The target was a restriction endonuclease type IV Mrr domain-containing protein from unclassified Candidatus Bathyarchaeota, or possibly one domain of it: MRPTGGQGIRHTLYELVSTYFRQRGYQIEEDPLLEGNSGIPHKFHLLIKKGNQQHLVKVLDWKRTVGVNMVINMDRASADVGFHNPIMTSEKFSGHAKAYANRRGVKLLTKLEIIRGLG

The starting binder was a nanobody of 123 residues: QVQLQESGGGLVQAGGSLRLTCALSERLSDDYVLGWFRQPPGKEREFVASLFLDDGRTHYTDSVKGRFTISRDNAENTLYLQMNSLKTEDTAVYYCAAWEEFGSDSAGPYFYWGQGTQVTVSS

The two are predicted to dock like this:
Amino acid sequence: MRPTGGQGIRHTLYELVSTYFRQRGYQIEEDPLLEGNSGIPHKFHLLIKKGNQQHLVKVLDWKRTVGVNMVINMDRASADVGFHNPIMTSEKFSGHAKAYANRRGVKLLTKLEIIRGLG
Amino acid sequence: QVQLQESGGGLVQAGGSLRLTCALSERLSDDYVLGWFRQPPGKEREFVASLFLDDGRTHYTDSVKGRFTISRDNAENTLYLQMNSLKTEDTAVYYCAAWEEFGSDSAGPYFYWGQGTQVTVSS
């Protein structure tokens, strides 16, 4: 009989994403709050760093499909604080979101891709 | 549409305090950020402070850190700005604002603004 609790530890998407990038040699700054060139503060979940690479990360831990407007907003927010090639993670992304991300250099990672990458 | 109304402005001597109040016409979801901006005479509107509704985190422009405190009353749909140790350079029209953290599906600006309240700090 398993101990009280019955199940193993459940990992949030945030925890999975954090582990995913740490295993790949990134240093992680959590919960960055950065003032944009527009004067608007922007909140992100991670700032990951490896060598000269720096990427802002937004983790959307929900079941609904992420649409293109969310990706546009992340692209704009990252640019406003002076970073390129932001990363978004979630369960799934729409076709329009993927197309925009590909054109703009926004990296989209699904939860499934993260889990597979953890091995 | 949410409507924002500021109050509490006025004339105060340097070193003094004021508390600004912003009444919101309706409760906003946790996707929103509440904040204060100000427009000094002859200058563009500038950010002062923000409060993120999803986690309660606050952020302040450097010139007001340690002197100003943003807070809210969850039950009354009211945002506050406590301004202490006021300086003549704090003289401005202060605006309450609300905007979506992630933005909306619309292409336009997502800010809701109050009409402003004048704060004048005399030496």
């Amino acid at each position: 009989m398993r101990p009280t609790g019955g199940q193993g530890i459940r990992h949030t998407l945030y925890e999975l994403v954090s582990t995913y990038f740490r295993q790949r040699g990134y240093q992680i700054e959590e919960d960055p709050l950065l003032e944009g060139n527009s004067g608007i503060p922007h909140k992100f979940h991670l700032l990951i760093k490896k060598g000269n690479q720096q990427h802002l990360v937004k983790v959307l831990d929900w079941k609904r499909t992420v649409g293109v407007n969310m990706v546009i907003n992340m692209d704009r927010a990252s640019a406003d604080v002076g970073f390129h090639n932001p990363i978004m993670t979630s369960e799934k992304f729409s076709g329009h979101a993927k197309a925009y991300a590909n054109r703009r250099g926004v990296k989209l990672l699904t939860k499934l891709e993260i889990i597979r990458g953890l091995g | 549409q949410v409507q924002l109304q500021e109050s509490g402005g006025g004339l105060v001597q340097a070193g003094g305090s004021l508390r600004l109040t912003c009444a919101l016409s309706e409760r906003l979801s946790d996707d929103y950020v509440l904040g204060w901006f100000r427009q000094p005479p002859g200058k563009e509107r500038e950010f002062v402070a923000s409060l993120f509704l999803d986690d309660g985190r606050t952020h302040y422009t450097d010139s007001v850190k340690g002197r100003f405190t943003i807070s809210r009353d969850n039950a009354e749909n009211t945002l506050y700005l406590q301004m202490n140790s006021l300086k003549t350079e704090d003289t401005a029209v202060y605006y309450c604002a609300a905007w979506e953290e992630f933005g909306s599906d619309s292409a336009g600006p997502y800010f809701y603004w109050g009409q402003g309240t004048q704060v004048t700090v005399s030496s």

Numbering runs sequentially along each chain, without an antibody scheme. Nothing here rests on measurement; every structure and every effect on binding was predicted.

The site spanned a strand surface, including target Leu33 and Gly39 through Lys43, and a helical surface from target Asn69 to Ala77, with loops alongside. At the start, binder Phe37 and Phe111 lay against target Ile40, and binder Phe47 against Pro41. CDR2 covered target Leu33 and Lys43, while CDR3 reached target Lys58, Asn69 and Met70.

## Mutant 1: Asp54 to Asn, Ser104 to Phe

Binder Asp54 in CDR2 had formed a salt bridge with target Lys43, and Ser104 in CDR3 had only grazed target Asn69 and Asn73. With Asn and Phe in their places, the binder was predicted to bind far more loosely than the starting design, which was kept. No reliable pose emerged. Either the lost charge or the added bulk could have been responsible.

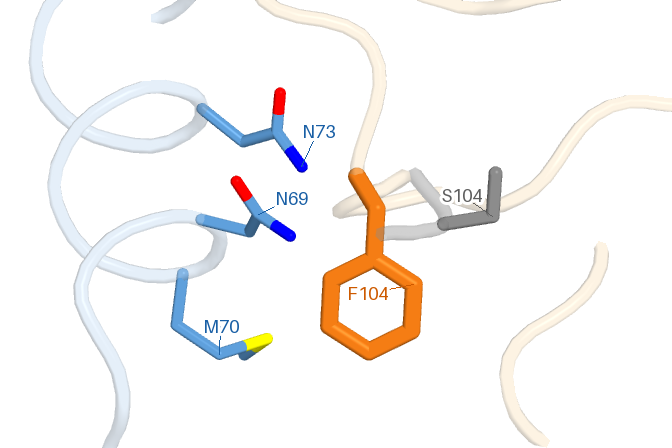
Binder Ser104 to Phe beside target Asn69, Met70 and Asn73, with the old side chain gray, the new one orange and target residues blue. These views use one predicted model apiece and draw its polar contacts as dashes; a bond that most other predictions lack is treated as absent in the text.

## Mutant 2: Arg57 to Leu

Binder Arg57 in CDR2 had hydrogen-bonded to the backbone of target Asp31 and rested against Asp31 and Lys43. With Leu there, predicted binding went down. The complex could not be modelled with confidence, but a leucine side chain cannot donate a hydrogen bond, which may explain the loss.

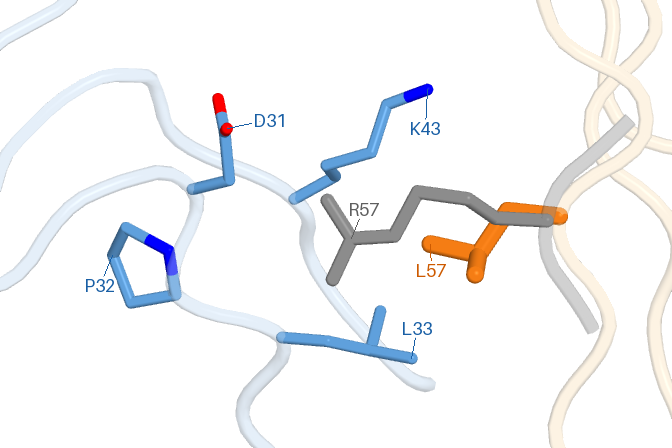
Binder Arg57 to Leu, with target Asp31, Leu33 and Lys43.

## Mutant 3: His59 to Arg, Ser104 to Asp

Binder His59 in CDR2 had sat against target Leu33 and Pro41, while Ser104 skimmed the target helix. Substituting Arg and Asp likely made a far looser binder than the best design so far, by the prediction. Its placement was uncertain. A long, charged arginine may suit that nonpolar patch poorly, though the substitutions were not separated.

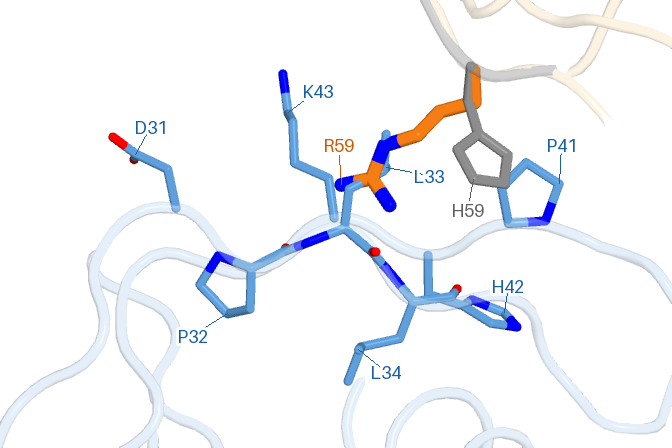
Binder His59 to Arg, overlaid on the earlier design's pose, near target Leu33, Pro41 and Lys43.

## Mutant 4: Phe52 to Tyr

Binder Phe52 in CDR2 had pressed against target Leu33 and Lys43. Tyr at this position made the modelled binder bind far worse, and the starting design stayed in place. There was no dependable pose to inspect. Since tyrosine adds only a hydroxyl, the spot may lack room or a polar partner for it.

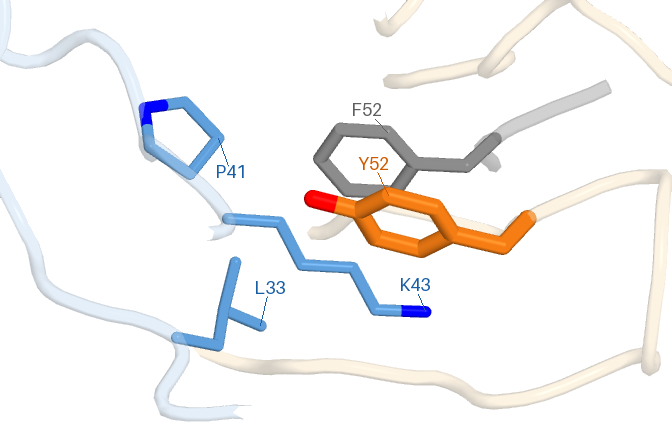
Binder Phe52 to Tyr among target Leu33, Pro41 and Lys43.

## Mutant 5: Ser104 to Glu, Ala107 to Gly

In CDR3, binder Ser104 had brushed target Asn69 and Asn73, and Ala107 had made no lasting contact. With Glu and Gly, the binder was predicted to bind more tightly, and both substitutions were carried forward.

Glu104 formed a salt bridge with target Arg64, lay against Met70 and hydrogen-bonded through its backbone to Asn69. Gly107 just reached target Arg76, and binder Arg57 gained contact with target Leu33. The new charge pair was a plausible cause, though glycine's flexibility may also have helped.

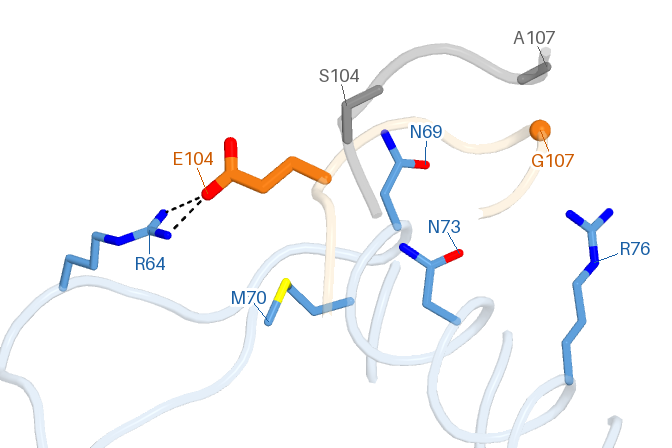
Binder Ser104 to Glu and Ala107 to Gly, with target Arg64, Asn69, Met70 and Arg76.

## Mutant 6: Tyr110 to Lys

Binder Tyr110 in CDR3 had no persistent contact with the target. With Lys in its place, computed binding went up, and this mutant became the best design so far.

Lys110 made no stable contact either, but other CDR3 residues changed partners. Binder Glu101 left target Lys43 to lie against and hydrogen-bond with His42. The backbone of binder Gly108 gained a hydrogen bond to target Asn73, while that of Ser106 lost one to target Arg76. The benefit was probably indirect, through the loop's shape.

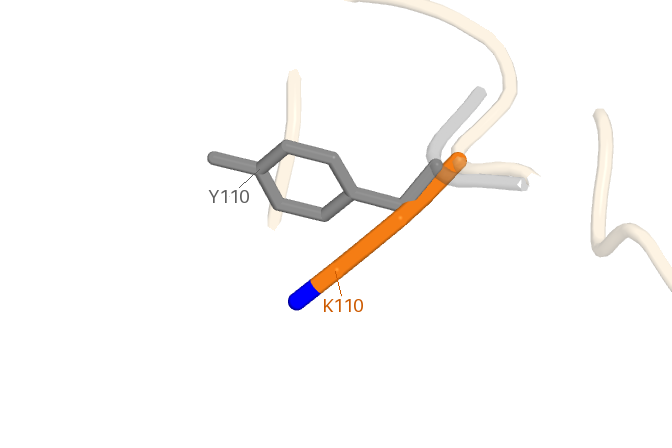
Binder Tyr110 to Lys, with no target residue near enough to draw.

## Mutant 7: His59 to Tyr

Binder His59 had rested on target Leu33 and Pro41. Tyr was expected to make a looser binder than the best design so far, and was not kept. The new ring touched the same residues, while binder Asp55 lost its packing against target Lys43. The contacts at position 59 did not explain the decline.

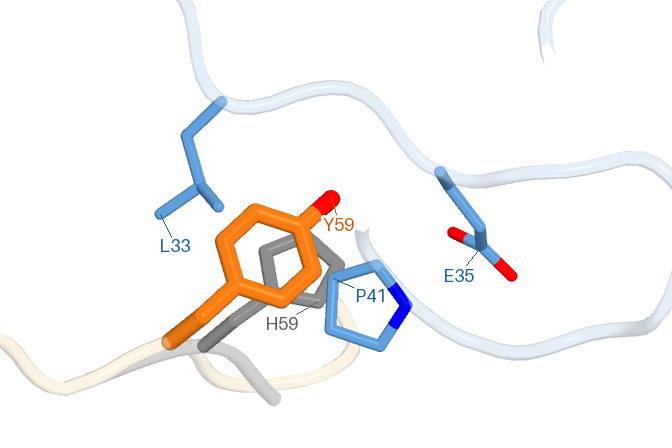
Binder His59 to Tyr, with target Leu33, Glu35 and Pro41.

## Mutant 8: Glu101 to Thr

Binder Glu101 in CDR3 had leaned on and hydrogen-bonded to target His42, with its backbone bonded to target Asn73. In the prediction, Thr made the binder bind far worse.

Thr101 touched target Lys43 instead. Binder Phe102 lost target Met70 and Asn73 and picked up His45, and binder Asp55 no longer packed against target Lys43. Losing the His42 bond may have unsettled the neighbouring part of the loop.

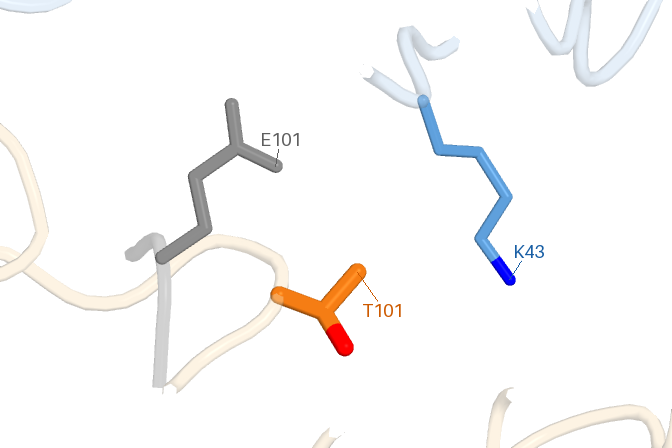
Binder Glu101 to Thr near target Lys43, with the old binder overlaid on the new pose.

## Mutant 9: Ser50 to Leu, Asp105 to Thr

Binder Ser50 in CDR2 had made only glancing contact with target Pro41, as had Asp105 in CDR3 with target Asn69. With Leu and Thr, the binder was predicted to bind far more loosely. No trustworthy pose was obtained. Leucine might have crowded the strand, but the change at 105 could equally have mattered.

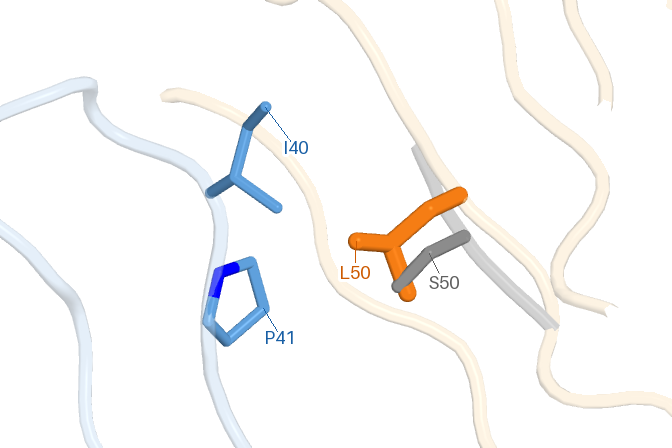
Binder Ser50 to Leu beside target Ile40 and Pro41.

## Mutant 10: Phe52 to Ile

Binder Phe52 had been nestled against target Leu33, Pro41 and Lys43. With Ile, predicted binding dropped steeply, and the binding mode was left unresolved. Taken with the tyrosine result, this suggested that the spot needs a side chain both flat and nonpolar.

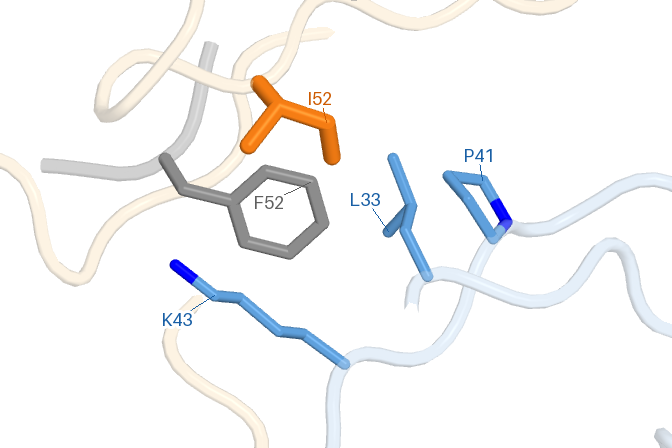
Binder Phe52 to Ile among target Leu33, Pro41 and Lys43.

## Mutant 11: Glu104 to Gln

Binder Glu104 had paired with target Arg64, touched Met70 and bonded through its backbone to Asn69. Gln was computed to make a far looser binder than the best design so far.

Only the backbone bond survived. Because glutamine is nearly the same size but neutral, the negative charge probably held this side chain against Arg64 and, in doing so, across Met70.

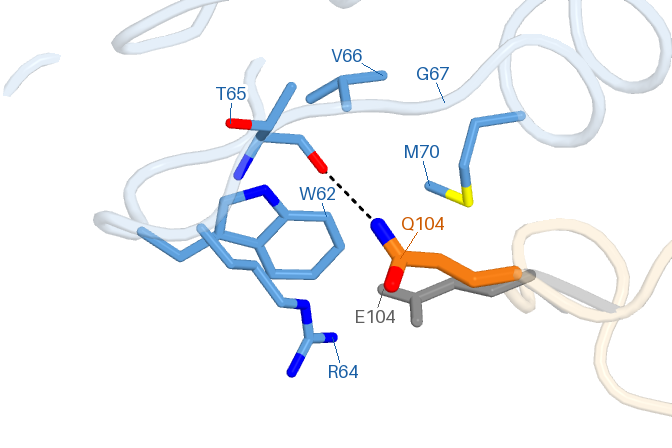
Binder Glu104 to Gln, with target Trp62, Arg64 and Met70.

## Mutant 12: Ser106 to Arg, Gly107 to Asn

In CDR3, the backbones of binder Ser106 and Gly107 had hydrogen-bonded to target Asn73 and Arg76, respectively. Arg and Asn together made the modelled binder bind worse.

Both new residues bonded to target Arg76 through their backbones. Binder Gly108 lost its bond to target Asn73, and binder Glu101 traded its bond to target His42 for one to the Lys43 backbone. New contacts from binder Phe102 to target Leu60 and Met88 apparently did not compensate. Neither substitution could be blamed alone.

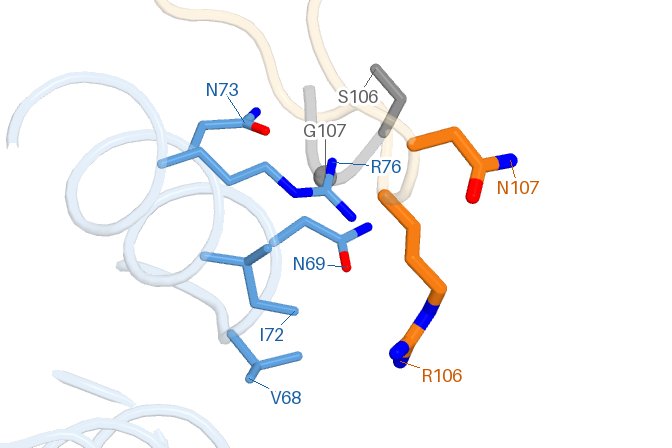
Binder Ser106 to Arg and Gly107 to Asn, with target Asn69, Ile72, Asn73 and Arg76.

## Mutant 13: Glu101 to Ile, Ser106 to Arg

Binder Glu101 had engaged target His42, and both it and Ser106 had made backbone hydrogen bonds to target Asn73. With Ile and Arg, the binder was predicted to bind far more loosely. It could not be placed reliably. Isoleucine cannot supply a side-chain hydrogen bond to His42, though Arg106 may have contributed too.

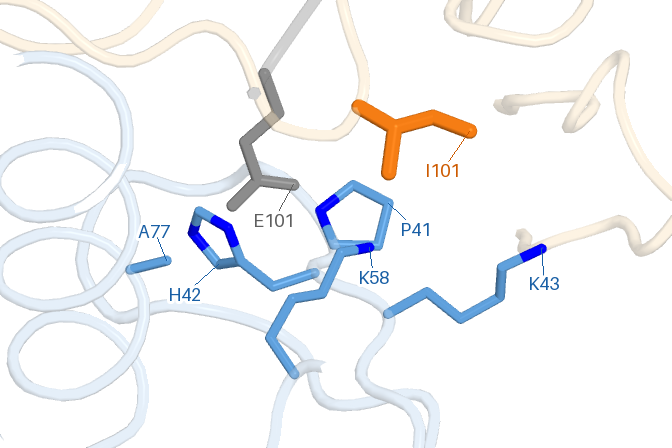
Binder Glu101 to Ile, overlaid on the earlier design's pose, near target His42, Lys43 and Lys58.

## Mutant 14: Gly103 to Pro

Binder Gly103 in CDR3 had made a backbone hydrogen bond to target Asn73. With Pro, predicted binding rose sharply, and the substitution joined Glu104, Gly107 and Lys110 in the best design so far.

Pro103 kept the same bond, so the contacts did not account for the gain. Proline restricts a backbone that glycine leaves flexible, and it may have held the loop nearer its bound shape.

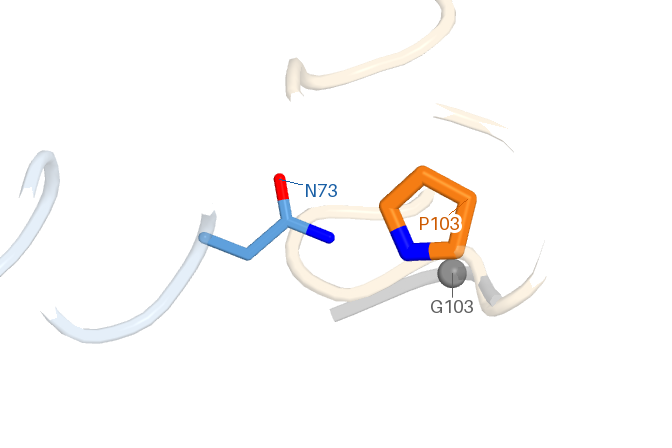
Binder Gly103 to Pro beside target Asn73.

## Mutant 15: His59 to Tyr

In the design now carrying Pro103, binder His59 still lay on target Leu33 and Pro41. Tyr was expected to make the binder neither appreciably tighter nor looser, and His was retained.

Tyr59 kept those contacts and also touched and hydrogen-bonded to target Glu35. That bond may have offset whatever tyrosine cost in mutant 7, but it brought no net gain.

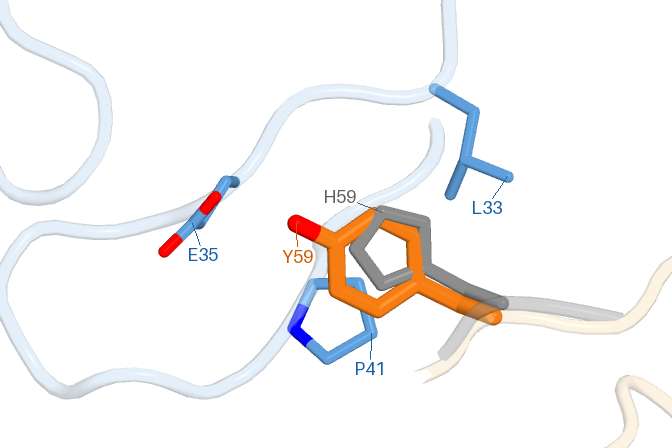
Binder His59 to Tyr near target Leu33, Glu35 and Pro41.

## Mutant 16: Glu101 to Trp

Binder Glu101 had rested against target His42 and hydrogen-bonded to it. As computed, Trp made the binder bind far worse.

Trp101 lay on target Lys43 and Lys58 instead. Binder Trp99 lost target Ile40, and binder Glu104 lost its backbone bond to target Asn69. A larger surface seemed unable to replace the His42 interaction.

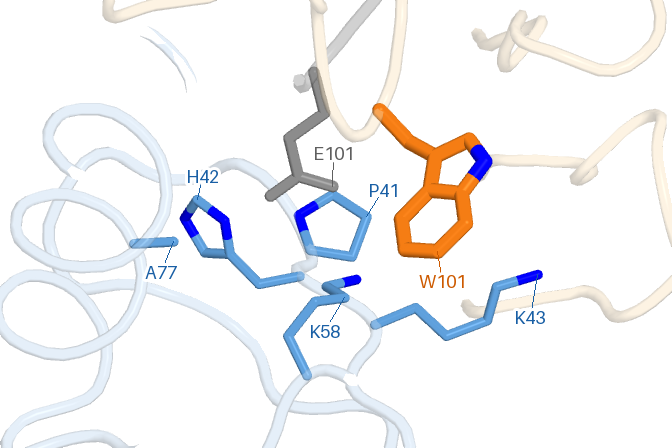
Binder Glu101 to Trp, with target His42, Lys43 and Lys58.

## Mutant 17: Phe102 to Asn

Binder Phe102 in CDR3 had been tucked among target Lys58, Met70, Asn73 and Met74. With Asn, the binder was predicted to bind far more loosely.

Asn102 made only a hydrogen bond to target Lys58. Binder Glu101 left target His42 for a salt bridge with Lys43. Target Asn73 gained contacts from binder Pro103 and Asp105 but lost its bond to Ser106. These rearrangements probably could not replace a ring lying against the methionines.

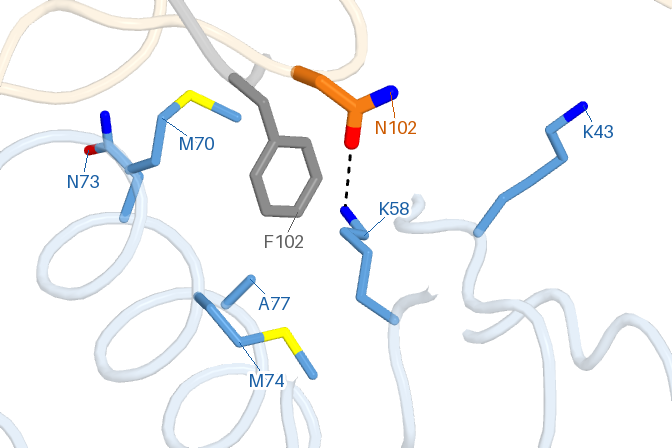
Binder Phe102 to Asn among target Lys58, Met70, Asn73 and Met74.

## Mutant 18: Glu101 to Tyr

Binder Glu101 had held target His42 through packing and a hydrogen bond. With Tyr, predicted binding fell a long way, and Glu was kept.

Tyr101 lay against target Lys43. Binder His59 gained contact with target Glu35, while binder Glu104 lost its backbone bond to target Asn69. As with Thr and Trp, the His42 contact disappeared, which was the likeliest shared cause.

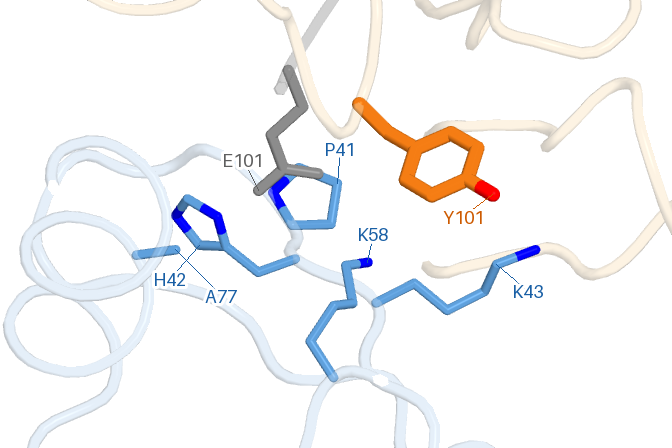
Binder Glu101 to Tyr, with target His42, Lys43 and Lys58.

## The best design and what the target favors

The best design overall was mutant 14: QVQLQESGGGLVQAGGSLRLTCALSERLSDDYVLGWFRQPPGKEREFVASLFLDDGRTHYTDSVKGRFTISRDNAENTLYLQMNSLKTEDTAVYYCAAWEEFPEDSGGPKFYWGQGTQVTVSS

It carried Gly103 to Pro, Ser104 to Glu, Ala107 to Gly and Tyr110 to Lys, all in CDR3. It was predicted to bind far better than the start, and its interface was modelled with confidence.

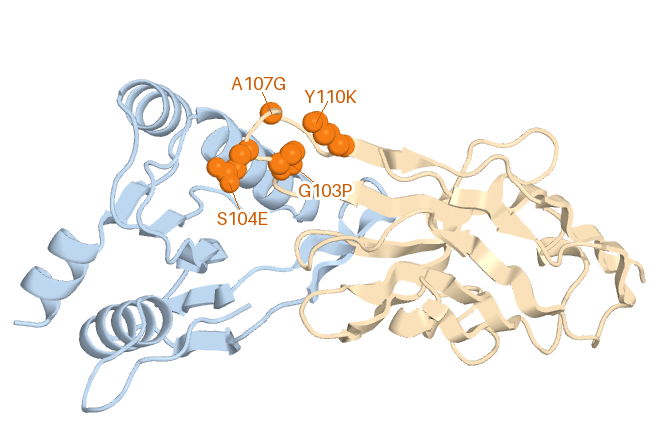
The whole final complex, with the target pale blue, the binder pale orange and the side chains that differ from the start as orange spheres.

On the strand surface, the predictions favored nonpolar rings with polar residues around them. Binder Phe52 lay on target Leu33, Pro41 and Lys43 and tolerated neither Tyr nor Ile. Binder Arg57, bonded to the target Asp31 backbone, was preferred to Leu, and nothing tried surpassed His59. Binder Phe37, Phe47, Trp99 and Phe111 covered target Gly39 to Pro41, and binder Asp54 and Asp55 paired with target Lys43, although none of these was tested alone.

In CDR3, the predictions favored Glu101 hydrogen-bonded to target His42, Phe102 against target Met70 and Met74, and a negatively charged Glu104 reaching target Arg64. They also favored Pro103 and Lys110, probably for shaping a loop whose backbone bonded to target Asn69, Asn73 and Arg76. The changes to avoid were neutralizing position 104, altering the ring at 52, putting a small polar residue at 102, and giving up the His42 bond at 101 for packing elsewhere.